# Mutating a minibinder against a Nitrospirota HTH protein

The target is a DNA binding HTH domain-containing protein from Nitrospirota, possibly just one domain of it.

Target sequence: MEKEKSKLMNALEAFEKDFIISTMQTQGWSRKKTALDLGIPISTLKYKMKKLGIYESVPKRRTVKPKVL

Starting binder: MESEEERRRRREIRRFIRRSSKDYKRMKRAIEESNLPPEIKEKAIEALDLAHKFVIARSNGNVSEEELKNHETYMNRAIRLIRFVIESYEQ

Predicted complex (target, then binder):
Amino acid sequence: MEKEKSKLMNALEAFEKDFIISTMQTQGWSRKKTALDLGIPISTLKYKMKKLGIYESVPKRRTVKPKVL
Amino acid sequence: MESEEERRRRREIRRFIRRSSKDYKRMKRAIEESNLPPEIKEKAIEALDLAHKFVIARSNGNVSEEELKNHETYMNRAIRLIRFVIESYEQ
């Protein structure tokens, strides 16, 4: 069940993760500013970050993601 | 004082928002009508909603021309990904 669907779920999660990380990088890893920029409550952002495994608070270099499924 | 450049940019932003809203509605319906499993539908709708909220939040006149030109919006990326997901599953 999860195994057979994992490729599609992984692609959707990767997009959401990349989107949040890109916005975090733009906002200096401020969760408050990122939530405002995304138009969602900060509690929703925290939930999404936990669910997607985004635990780093250290800024990363900008990453170009050429991948489109 | 309003410049021609600012007026042009405002028109482009408005057009972009209008197109994005139509694409959002169309894609949400496509997800709902698809044969995707419920958990994948839920995740796809979450991604689409997030991208759409981003478009709305950034449309208040601070969207740079670079964001409009140089990158496909996250909305367009979400739509292409979701279309691919639907097509891949239904194959």

All structures and binding effects here are inferred by computation rather than measured.

## Round 1

With K53->R + N70->H in place, the target is predicted to be engaged far better than by the starting binder. K53 only grazes the target, whereas R53 hydrogen-bonds to the backbone of target G39 and rests against target I40. N70 has no steady partner, while H70 meets target S22 and hydrogen-bonds to target T23. Either new contact could explain the gain, and this design becomes the incumbent.

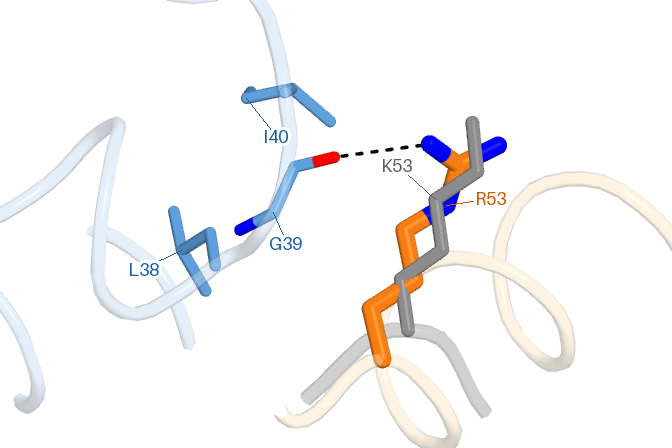
K53->R beside target L38, G39 and I40, with the old side chain gray, the new one orange and target residues blue. Dashes in these pictures mark polar contacts in a single prediction; the text follows the consensus of the predictions, so the two can differ.

## Round 2

For E46->R + H71->K + S88->V, predicted binding heads sharply downward. In helix 2, reversing the charge at 46 turns a salt bridge with target K48 into a like-charge pairing. In helix 3, K71 loses the histidine's contacts with target F19 and D37. These losses probably outweigh V88's closer fit against target L8.

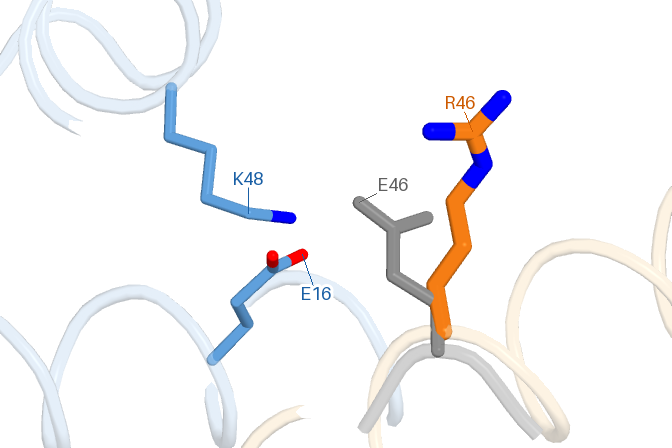
E46->R with target E16 and K48.

## Round 3

In comparison to the incumbent, the binder carrying K43->R + Y74->W + A78->S shows essentially no change in predicted affinity. R43 keeps touching target M9 and L12 but lacks the lysine's salt bridge to target E16. W74 covers the same patch as tyrosine, minus a hydrogen bond to target D18, and S78 still meets target F15. The incumbent stays.

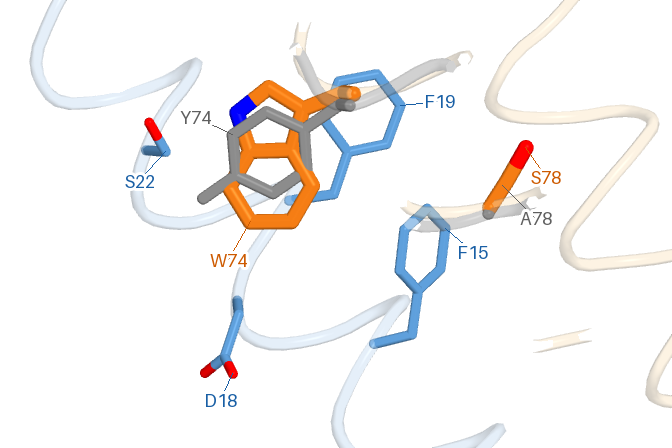
Y74->W + A78->S with target F15, D18, F19 and S22.

## Round 4

With L50->Y + V55->A, modelled binding suffers badly. L50, in helix 2, nestles among target E16, F19, I20, L38 and I40. Tyrosine adds a hydrogen bond to E16 but loses both isoleucines, suggesting a poor fit to this largely nonpolar patch. A55 gives up only a faint touch on target G39.

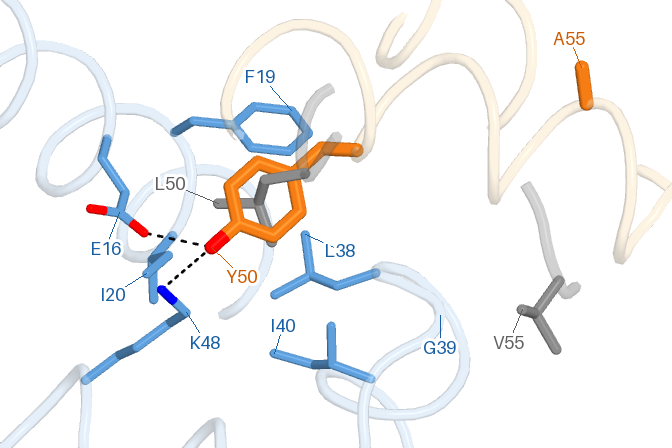
L50->Y + V55->A with target E16, F19, I20, L38, G39, I40 and K48.

## Round 5

With Y74->W + Y89->W in place, the target is predicted to be engaged better than by the incumbent. W74 again trades a hydrogen bond for a broader ring over target F15, D18, F19 and S22. At the end of helix 3, W89 keeps target M1, K5 and L8 and also reaches E4. Since W74 featured in the neutral round 3, W89 is the likelier contributor, though neither is tested alone. Both carry forward.

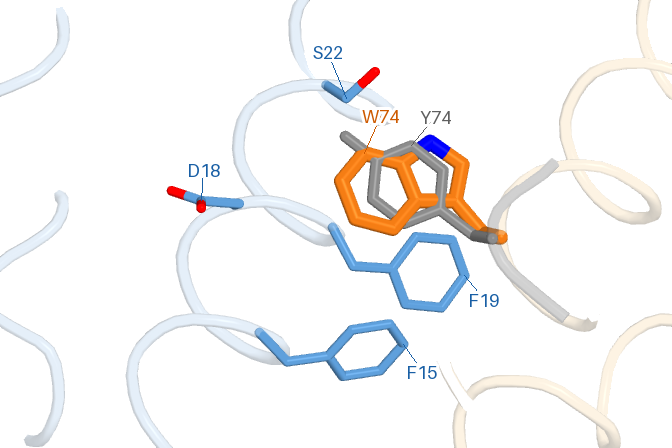
Y74->W with target F15, D18, F19 and S22.

## Round 6

For A44->I + R53->K, the predicted direction is steeply downward. No reliable bound arrangement emerges, so the new contacts are unknown. A44 sits against target L12, where branched isoleucine may lack room. K53 undoes a round 1 mutation, although R53 only brushes the target in this incumbent's model.

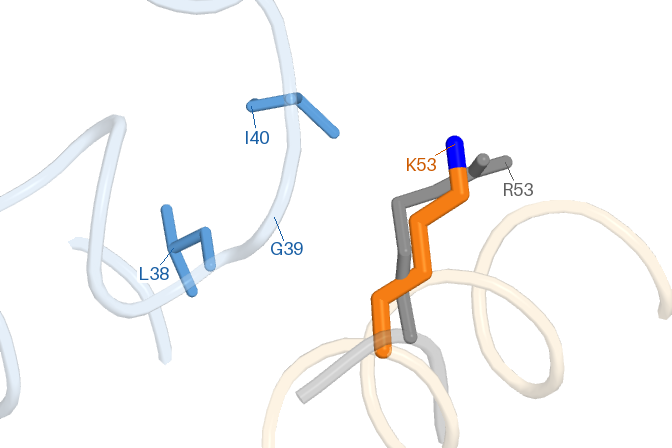
R53->K with target L38, G39 and I40.

## Round 7

Compared with the incumbent, the binder carrying K43->H + R58->V shows about the same computed affinity. H43 retains target M9 and L12, shedding both a salt bridge to target E16 and a like-charge encounter with target K51. In the loop, V58 forfeits a salt bridge to target D37. Neither bridge appears essential, and the incumbent stays.

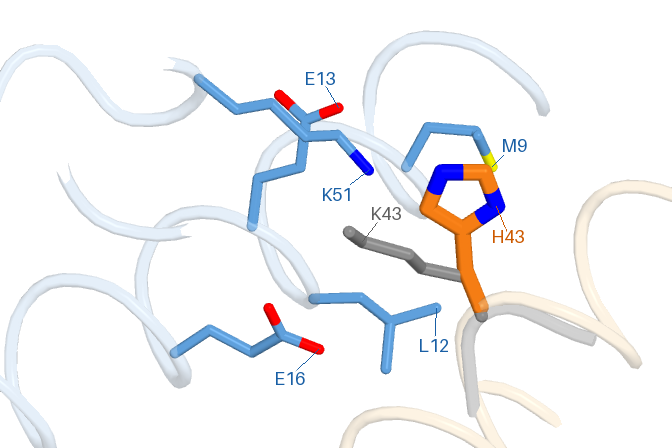
K43->H with target M9, L12, E13, E16 and K51.

## Round 8

As for P37->G + E46->R + S88->D, predicted binding suffers. Glycine removes the loop proline's contact with target K5. R46 loses the bridge to target K48 and lies near positive K51, while D88 brings negative charge close to target E4. Lost packing and repulsion could both contribute.

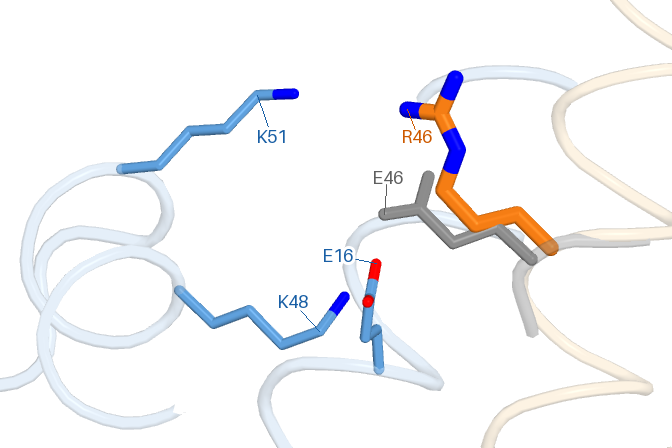
E46->R with target E16, K48 and K51.

## Round 9

With A44->F + A51->N + R53->T in place, the target is predicted to be engaged far worse than by the incumbent. Again, the binder's placement is too uncertain to read contacts. Both alanines face nonpolar target residues, A44 against L12 and A51 just reaching F15 and F19, so added bulk may crowd helix 2. The shortening at 53 may also matter.

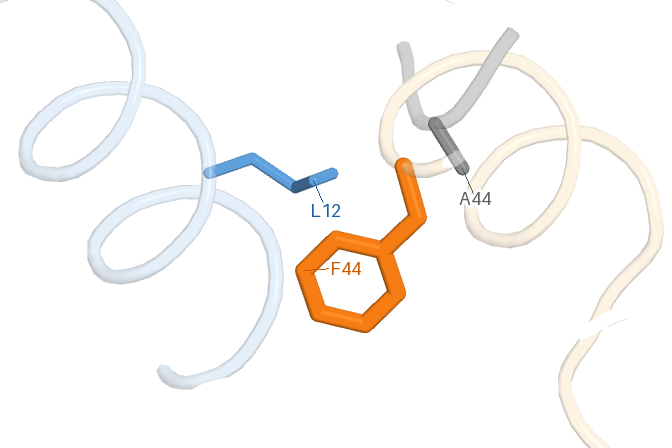
A44->F with target L12.

## Round 10

For I40->L + K43->A + E67->Q, modelled binding moves upward. Binder L40 keeps the isoleucine's partners, target K5, L8 and M9. A43 still meets target M9 and L12, without the lysine's mix of attraction and repulsion. In helix 3, neutral Q67 hydrogen-bonds to target D37, where glutamate put two negative charges together. That relief is a plausible cause, though not isolated, and all three mutations join the incumbent.

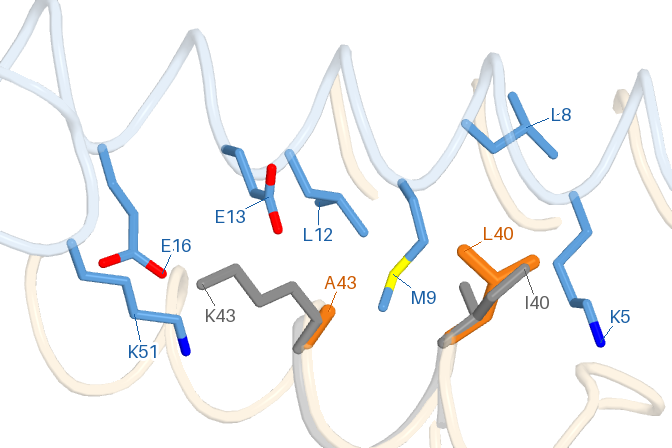
I40->L + K43->A with target K5, L8, M9, L12, E13, E16 and K51.

## Round 11

In comparison to the incumbent, the binder carrying L81->V + S88->V shows no real change in predicted affinity. In helix 3, the shorter V81 keeps target A11 and F15 but loses L12. V88 adds target E4 to its contact with L8, while binder W89 lets go of E4. The shifts may cancel, and neither mutation is kept.

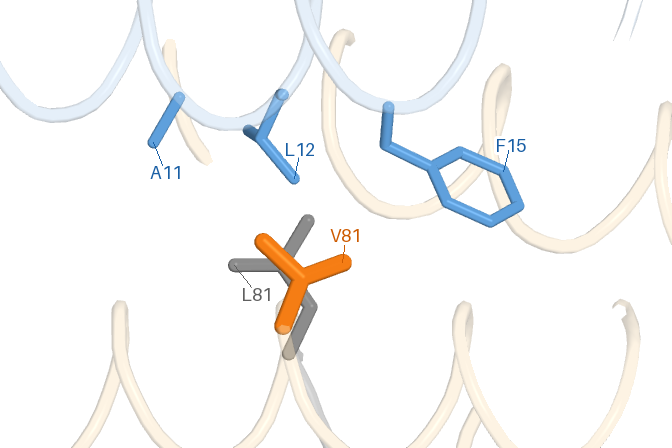
L81->V with target A11, L12 and F15.

## Round 12

With E46->D + F54->Q + W89->M, binding is expected to weaken. D46 no longer reaches target K48. M89 retains only target L8, giving up the tryptophan's coverage of M1, E4 and K5. Q54 gains contact with target F19 and a hydrogen bond to target D37, apparently too little to compensate.

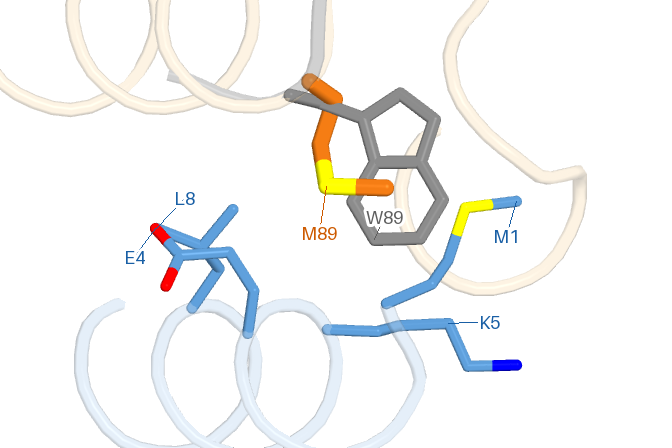
W89->M with target M1, E4, K5 and L8.

## Round 13

With A43->Q + A78->S + E87->R in place, the target is predicted to be engaged about as well as by the incumbent. Q43 adds a hydrogen bond to target E16, S78 preserves contact with target F15, and position 87 has no steady partner either way. An extra hydrogen bond need not help, since polar groups must give up water to form it. The incumbent stays.

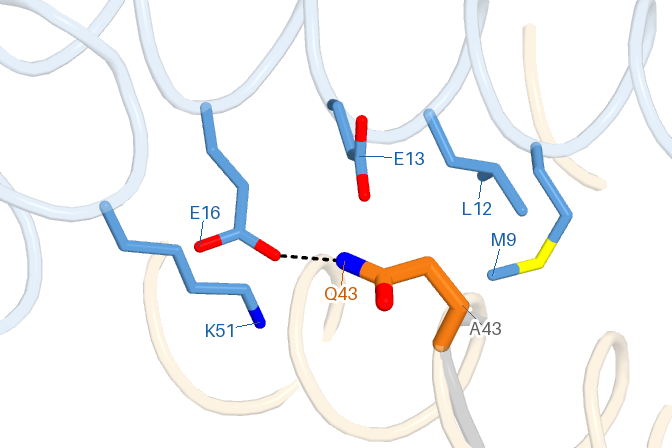
A43->Q with target M9, L12, E13, E16 and K51.

## Round 14

For L40->F + A44->D + A57->S, computed binding trends downward. The mutated positions keep their partners: target K5, L8 and M9 for 40, L12 for 44, and faintly G39 for 57. Chemistry offers a possible reason, as D44 presses a charge against leucine. Elsewhere, binder L50 loses target K48 and binder W89 loses target E4.

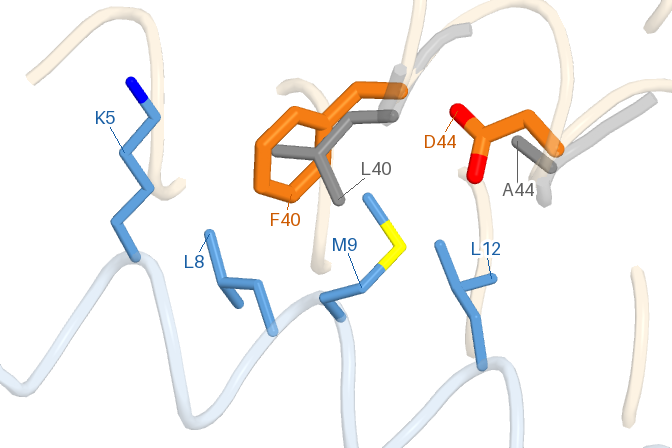
L40->F + A44->D with target K5, L8, M9 and L12.

## Round 15

Against the incumbent, the binder carrying K28->R + E46->D + E66->A shows about equal predicted affinity. Positions 28 and 66 make no lasting target contact before or after. D46 loses the salt bridge to target K48, so that bridge looks dispensable, and round 12's decline more likely comes from its other mutations. Nothing carries forward.

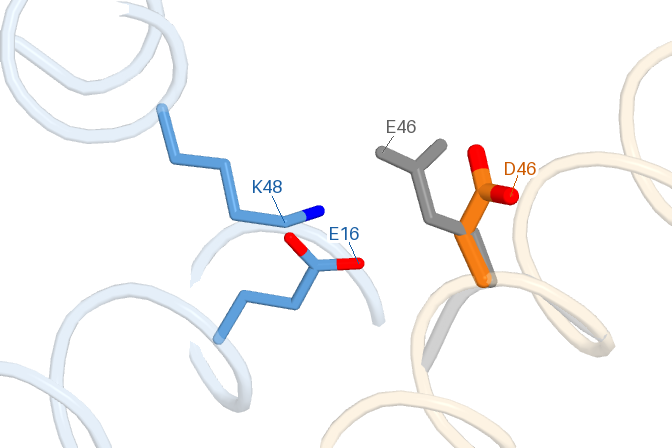
E46->D with target E16 and K48.

## Round 16

In the case of L50->M + W74->D, modelled binding suffers heavily. M50 keeps most of the leucine's partners but loses target I40. D74 touches only target F19, abandoning F15, D18 and S22. A small charged group is a poor substitute for a broad ring on this aromatic surface, though the two effects cannot be separated.

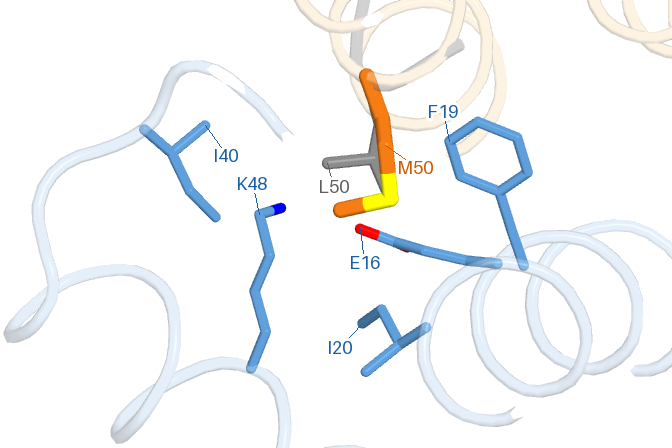
L50->M with target E16, F19, I20, I40 and K48.

## Round 17

With A44->I + L50->Y + S88->K in place, the target is predicted to be engaged far worse than by the incumbent. Y50 hydrogen-bonds to target E16 and K48 but leaves nonpolar F19, I20 and I40. I44 still meets target L12, and K88 target L8. Binder A47 loses target F15 and binder R53 its backbone hydrogen bond, suggesting that added bulk displaces helix 2.

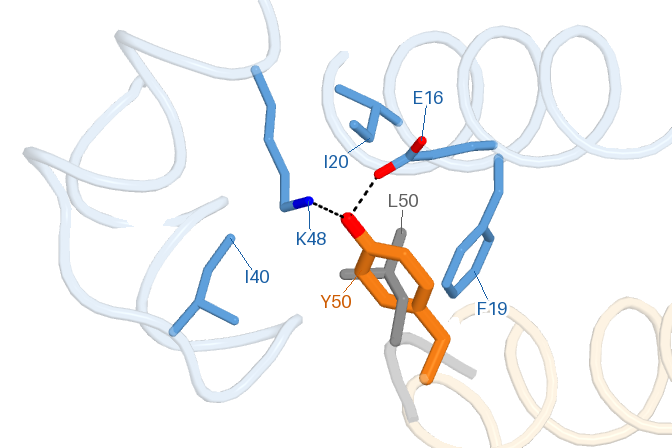
L50->Y with target E16, F19, I20, I40 and K48.

## Round 18

For R53->T + A78->F, the predicted direction is downward. T53 touches target G39 but lacks the arginine's hydrogen bond to its backbone. F78 still meets target F15, while binder A47 loses that contact, perhaps crowded out by the ring. The incumbent stays.

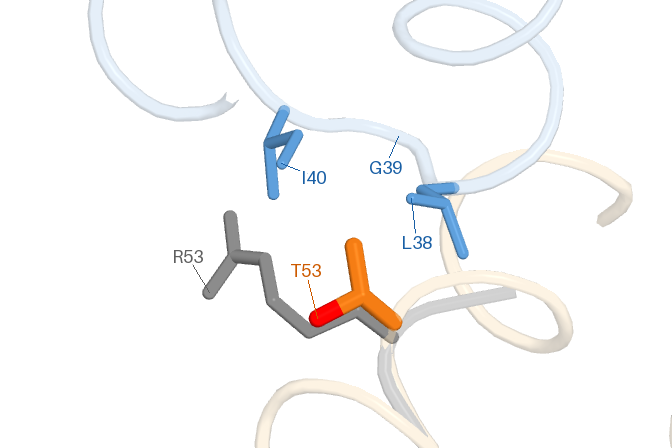
R53->T with target L38, G39 and I40.

## The final design

The best design is the round 10 incumbent, carrying I40->L + K43->A + K53->R + E67->Q + N70->H + Y74->W + Y89->W. It is predicted to bind far better than the starting binder, with a confidently modelled interface.

Final sequence: MESEEERRRRREIRRFIRRSSKDYKRMKRAIEESNLPPELKEAAIEALDLAHRFVIARSNGNVSEEQLKHHETWMNRAIRLIRFVIESWEQ

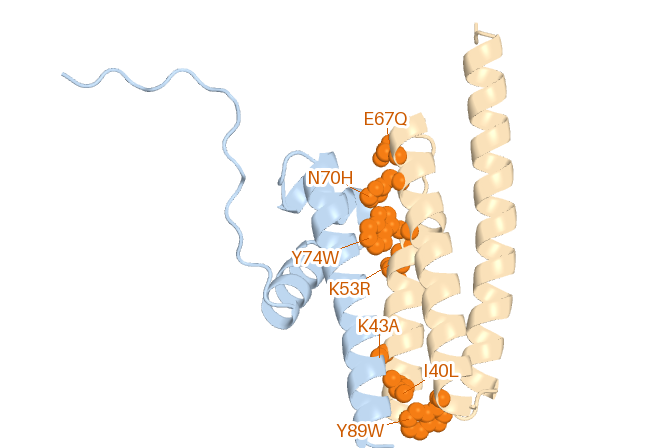
The final complex, with the target pale blue, the binder pale orange and side chains that differ from the start as orange spheres.

## What the target wants

The predictions favor nonpolar packing from binder helices 2 and 3 along target L8, M9, L12, F15 and F19. Binder L40, L81 and V85 supply aliphatic contacts, and L50 reaches target F19, I20 and I40. Broad rings suit binder 74, over target F15 and F19, and 89, over the start of the target chain. Small side chains suit 44 and 78, while 43 accepts several kinds.

Around that core, the predictions favor hydrogen-bonding side chains: binder R53 to the backbone of target G39, H70 to target T23, and Q67 and H71 to target D37.

They disfavor bulk or charge at binder 44, tyrosine or methionine at 50, shortening R53, arginine at 46, lysine at 71, aspartate at 74, and acidic groups near target D37 or E4. Because every round combines mutations, these preferences are inferences, firmest where they recur, as at 44, 50 and 53.